# A minibinder for a MarR family regulator from Caenispirillum bisanense

The starting design was a 92-residue minibinder that sat with its second and third helices against a MarR family DNA-binding transcriptional regulator from Caenispirillum bisanense. All structures and binding outcomes here were predicted from models of the complex, not measured.

Target sequence: MSLFRPDASIGFLTTDVSRLIRRAFERELAASDLPLTVGQARTLAYVVAHAGRRQSALAERMGIEPMTLVNFLDQLEQLGLVERRPHPSDRRAKTVHTTPAAEPLLAALDAIAGRVRARVVAGLTPRRVDALIDTLEHIRDGLTGGEDAS

Starting binder sequence: SSEEKKEALIEAFASAFREAGPSSEIARQVAEFILRYMRFLEKLSPDEFFENTRKLLENKRAHLERRPDDEDIRQLIRLLDRLLEILDRHAQ

Co-folded model of the target and the binder:
Amino acid sequence: MSLFRPDASIGFLTTDVSRLIRRAFERELAASDLPLTVGQARTLAYVVAHAGRRQSALAERMGIEPMTLVNFLDQLEQLGLVERRPHPSDRRAKTVHTTPAAEPLLAALDAIAGRVRARVVAGLTPRRVDALIDTLEHIRDGLTGGEDAS
Amino acid sequence: SSEEKKEALIEAFASAFREAGPSSEIARQVAEFILRYMRFLEKLSPDEFFENTRKLLENKRAHLERRPDDEDIRQLIRLLDRLLEILDRHAQ
């Protein structure tokens, strides 16, 4: 008897799927003509997806160390693609924003994300994809207490 | 042609970078990125090529103006101003 059969399947599968999706995205980035390293490009994609959020929250969402994120943000800011602003209610915190010069790179990143999504959902009906998203959102909300915290 | 204008601008920027020479590692990285960014933009329309190149230079210039004054920063701003002038001549 496997004590972990139901939970182990969910936990192992979501971990594997997450890793495989990130691998597919990174392969697309490496094969692209973007003038960015894979780490820079991934960081830029997260900045646009989480515009105006705290820098610390961004590192957690990306699954990287805070100092690693700082290094990528320093590089992107030096390139003129992002800027950091003081958080409006906490002077020790900063929020991260893309600049207008990032826009053509963001369009290319969006195309890459679209191709990866198409591979992920290949062979699934739209109804099954919607049900999967709803289920994953339910699980996430339960694990975070059901709030969209800042 | 419009494609010839893009290449002429890229060559003019590359020539400006060689003439100025790298004053610091940061200056070298910025120059190399500007050229890579312009090569990436070549697949876009001529208007988008010139507009986005200008956005990059202006955003970087504004960022440097907010930095503490030092010789490397001042040299970079002067280089960016020269690049903006070159861009204006090629955009006509």

On binder helix 2, F33, Y37, F40 and L41 covered a largely nonpolar target patch that included L34, P35, L79, L81, P104, L105 and A108. Helix 3 ran from target P104, past P100 and A101, to Q78 and E77. Salt bridges joined binder K43 to target D33 and binder K55 to target E103. Each round made substitutions in the current lead, initially this design.

Round 1. Y37L replaced a helix 2 tyrosine that hydrogen-bonded to the backbone of target A101 and rested against P104 and L105. The substitution was predicted to destabilize the complex greatly and was dropped. The binder could no longer be placed reliably, perhaps because leucine lacked the reach and flat face of the ring.

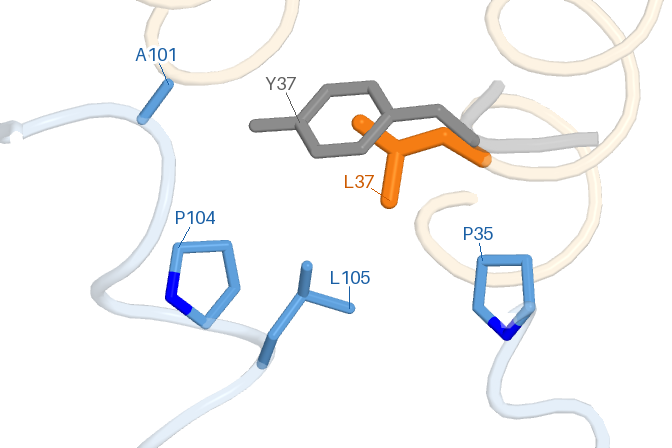
Y37L beside target P35, A101, P104 and L105, with the old side chain gray, the new one orange and target residues blue. Dashes in these pictures mark polar contacts in a single prediction; the text follows the consensus of the predictions, so the two can differ.

Round 2. K55Y changed the helix 3 lysine that lay along target P100 and A101 and paired with E103. The prediction was a less stable complex, so lysine stayed. Tyrosine still touched P100 and A101 but had no charge for the salt bridge, a plausible cost. Elsewhere, binder N59 gained a hydrogen bond to target T99, while binder I26 and F33 lost touch with target Q78 and L81, respectively.

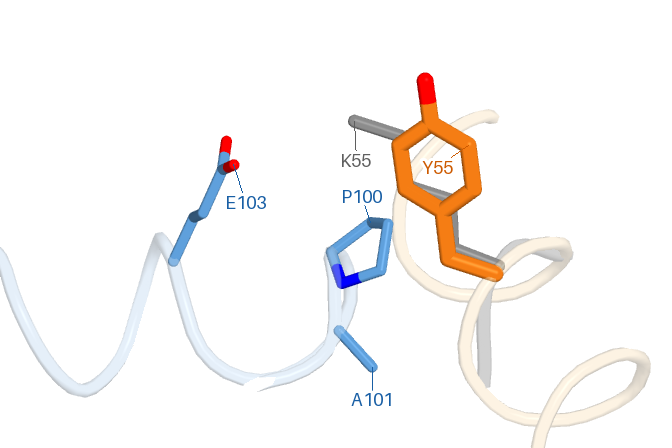
K55Y with target P100, A101 and E103.

Round 3. K43Y/L56I altered the loop lysine paired with target D33 and a helix 3 leucine touching target A101. Together they were predicted to destabilize the complex severely, and neither was kept. No dependable binding arrangement emerged. Removing the charge or putting a beta-branched residue in the helix could have been responsible, but the two effects were not separated.

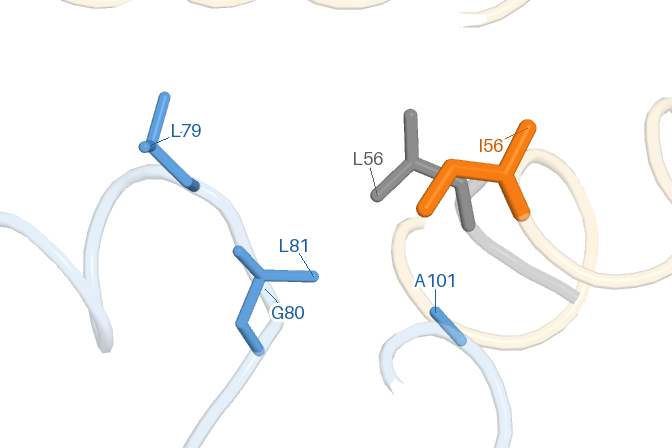
L56I with target L79, G80, L81 and A101.

Round 4. V30T exchanged a helix 2 valine that only grazed target Q78. This was predicted to stabilize the complex, and the variant became the current lead. Threonine, similar in shape but carrying a hydroxyl, also just brushed Q78, and binder N59 gained a hydrogen bond to target T99. The contacts at position 30 did not themselves explain the gain.

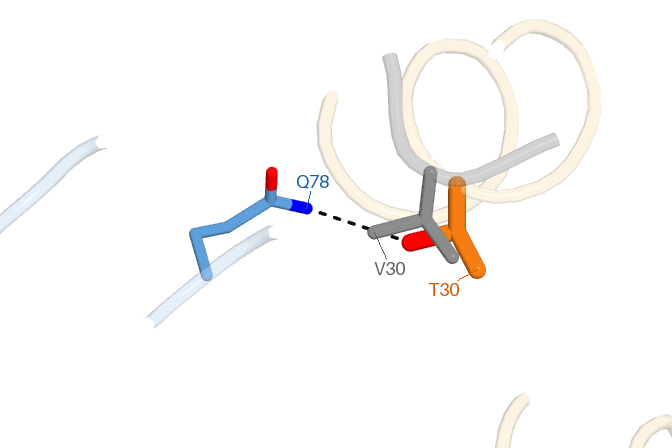
V30T next to target Q78.

Round 5. Y37F removed the hydroxyl from the tyrosine that bonded to the target A101 backbone and touched L105. Predicted stability was essentially unchanged, and the current lead kept tyrosine. Phenylalanine contacted target P35 and L105, while binder N59 traded its bond to target T99 for contact with A101. Set beside Y37L, this suggested that the aromatic ring mattered more than the hydrogen bond.

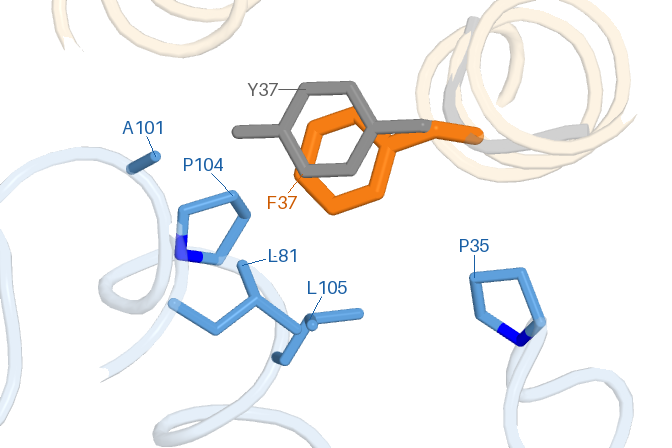
Y37F among target P35, L81, A101, P104 and L105.

Round 6. F40M/K55R changed the helix 2 phenylalanine that spanned target D33, L34, P35, P104, L105 and A108, along with the lysine paired with target E103. A large destabilization of the complex was predicted, and the pair was discarded. Methionine no longer reached P35 or A108, whereas arginine preserved the lysine's contacts and salt bridge. Binder R36 and Y37 picked up target P35 and P104, respectively. Loss of the broad ring seemed the likelier cause, although F40M was not tested alone.

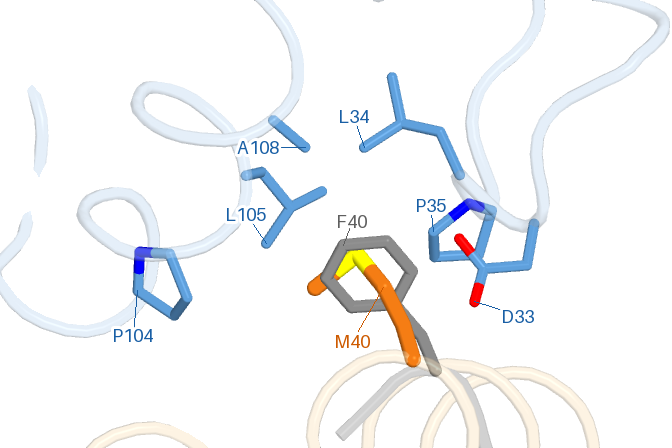
F40M with target D33, L34, P35, P104, L105 and A108.

Round 7. T53V/N59H replaced two helix 3 residues, a threonine with no lasting target contact and the asparagine bonded to target T99. The pair was predicted to stabilize the complex and joined V30T in the current lead. H59 lay against target G80 and T99, while V53 stayed off the interface. Binder L44 reached target P104 and binder L56 reached target G80, though binder Y37 lost target L105. The histidine ring may have covered the target loops better, or valine may have improved the binder's own packing; neither could be credited alone.

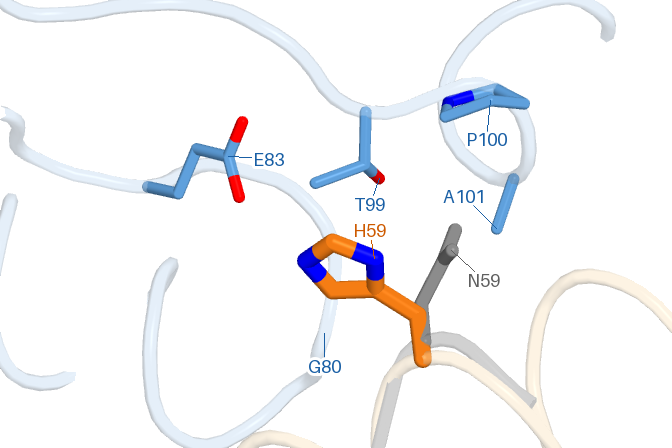
N59H with target G80, E83, T99, P100 and A101.

Round 8. L56N/H63N put asparagines on helix 3 where leucine had touched target G80 and A101 and histidine had touched target E77. Modelling indicated that this destabilized the complex, so the current lead stood. N56 and N63 hydrogen-bonded to the target backbone at L79 and E77, respectively, and binder H59 lost target G80 amid other shifts. The new bonds may not have repaid the cost of stripping water from the amides and giving up larger side chains.

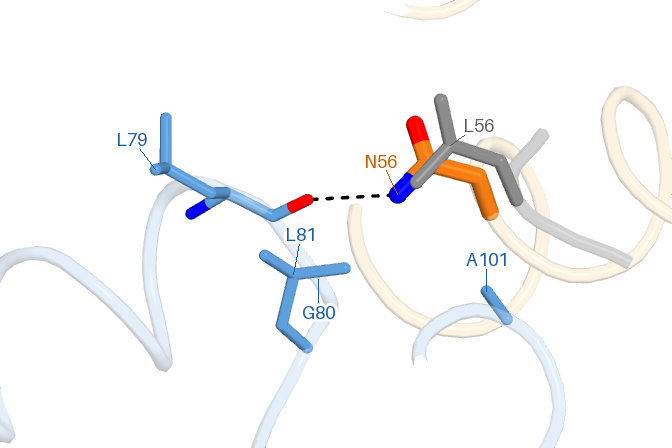
L56N beside target L79, G80, L81 and A101.

Round 9. D70S changed a binder loop aspartate that had no persistent contact with the target. It was predicted neither to stabilize nor to destabilize the complex appreciably and was not carried forward. Binder R36 gained contact with target P35, but the serine also stayed clear of the target, which probably explained the indifference.

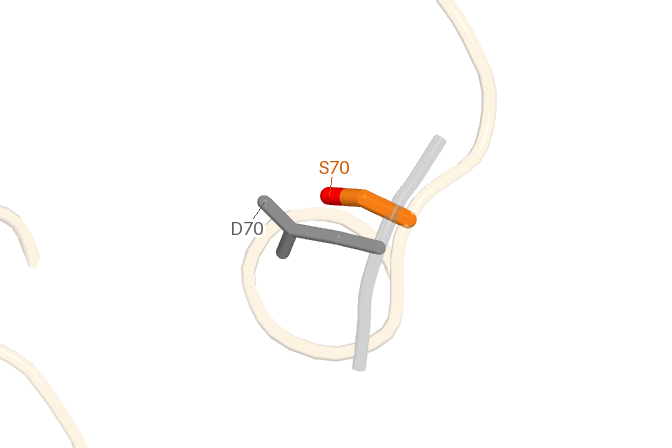
D70S, with no target residue near enough to be drawn.

Round 10. I26L/L56F altered a helix 2 isoleucine resting on target Q78 and the leucine against target G80 and A101. The complex was predicted to be destabilized, and both were set aside. L26 still met Q78, but F56 retained only A101. Binder K55 came away from target P100 and A101, and binder L44 from target P104. The bulkier ring may have pushed its neighbours off the surface, though its effect was not isolated.

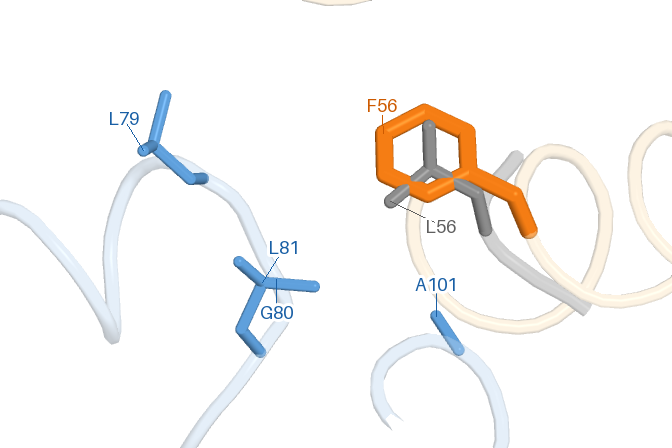
L56F with target L79, G80, L81 and A101.

Round 11. Y37R replaced the tyrosine that, in the current lead, touched target A101 and bonded to its backbone. Arginine was predicted to destabilize the complex sharply and was rejected. As with leucine, no trustworthy placement was found. A flexible, charged side chain was probably a poor substitute for an aromatic ring on this nonpolar patch.

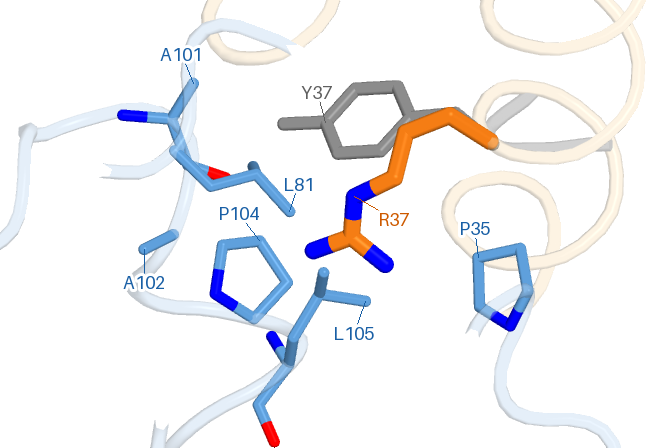
Y37R laid onto the earlier design's pose, with target P35, L81, A101, A102, P104 and L105.

Round 12. K60I exchanged a helix 3 lysine that lay against target Q78 and hydrogen-bonded to its side chain and backbone. The models predicted stabilization of the complex, and the substitution entered the current lead. Isoleucine settled against target L79. Binder R36, Y37 and H59 gained target P35, L105 and P100, respectively, while binder F40 lost target P104, binder L56 lost target G80, and the salt bridge from binder K43 to target D33 disappeared. Nonpolar contact with L79 was plausibly worth more than hydrogen bonds for which water could compete.

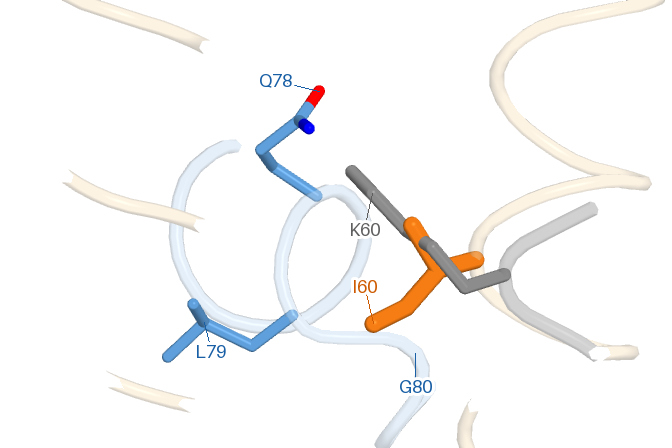
K60I with target Q78, L79 and G80.

Round 13. I26V shortened the isoleucine that leaned on target Q78. The complex was predicted to be about as stable as before, and isoleucine remained. Valine made the same contact, suggesting that the extra carbon contributed little.

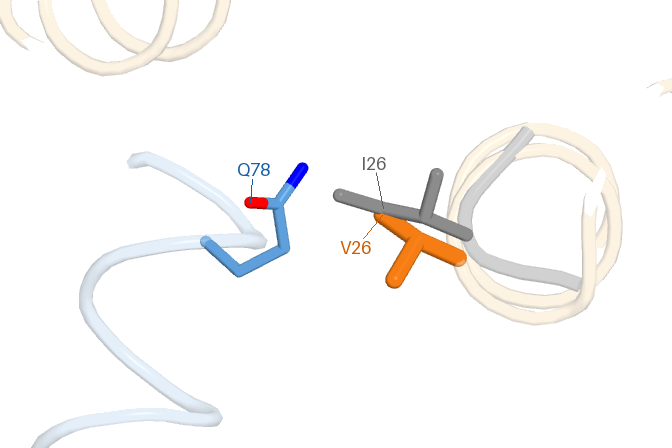
I26V beside target Q78.

Round 14. R67L replaced a binder loop arginine hydrogen-bonded to target Q78. With no clear change in predicted stability, the current lead was retained. Leucine made no lasting target contact, and binder Q29 formed a hydrogen bond to Q78 as binder T30 lost one. The polar partners of this target glutamine appeared interchangeable.

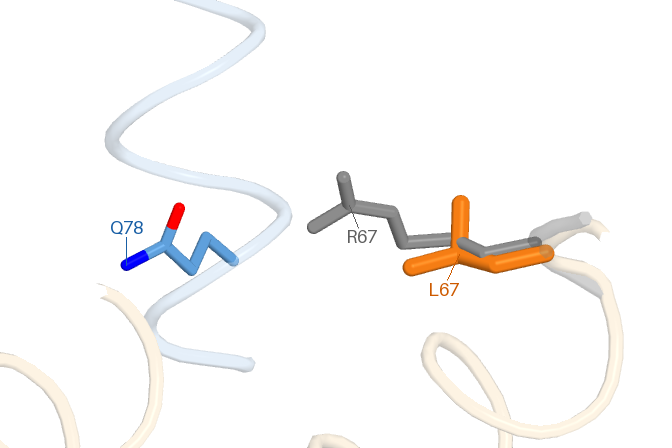
R67L with target Q78.

Round 15. I26S put a small polar residue in place of the isoleucine against target Q78. This left the predicted stability of the complex about level and was not adopted. Serine bonded to Q78 through both backbone and side chain, while binder H63 and R67 lost their contacts with it. Binder F40 regained target P104, and binder K43 its salt bridge to target D33. Gains and losses may simply have cancelled.

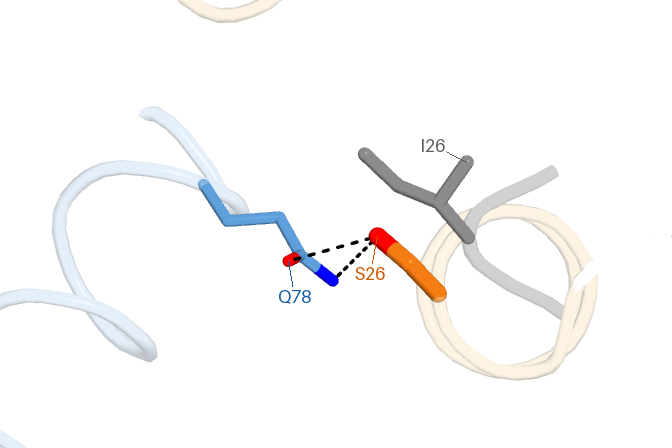
I26S next to target Q78.

The best design overall came from round 12 and carried V30T/T53V/N59H/K60I. It was predicted to form a far more stable complex than the starting design, and its interface was modelled with confidence.

Final binder sequence: SSEEKKEALIEAFASAFREAGPSSEIARQTAEFILRYMRFLEKLSPDEFFENVRKLLEHIRAHLERRPDDEDIRQLIRLLDRLLEILDRHAQ

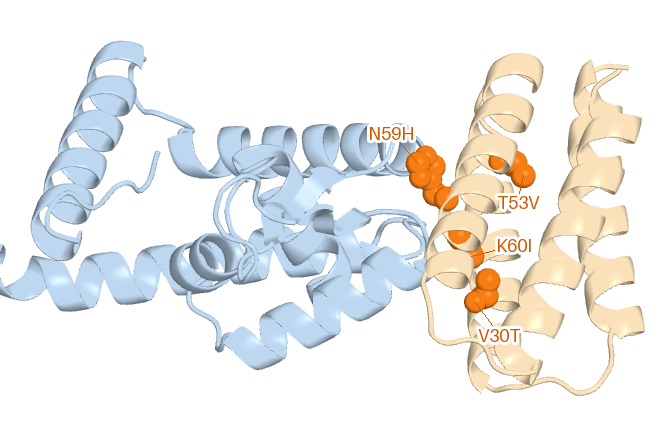
The whole final complex, with the target pale blue, the binder pale orange and side chains that differ from the start as orange spheres.

For this target, the predictions favored an aromatic face on binder helix 2, laid over target P35, L81, L105 and their neighbours. Position 37 needed a ring, with tyrosine or phenylalanine serving about equally. Phenylalanine also seemed preferred at 40, while F33 shared the patch but was never varied. On helix 3, they favored nonpolar isoleucine at 60 against target L79, and histidine at 59 together with valine at 53. Lysine was preferred to tyrosine at 55, although its salt bridge was absent from the final model. Leucine was the safest choice at 56, with the caveat that every alternative came with a second substitution.

Around target Q78, the predictions preferred threonine to valine at binder position 30 and tolerated changes at 26 and 67. They argued against losing the central aromatic rings, against a charge at 37 and, less certainly, against polar, beta-branched or bulkier residues at 56. Extra hydrogen bonds alone were no reliable route to a more stable predicted complex.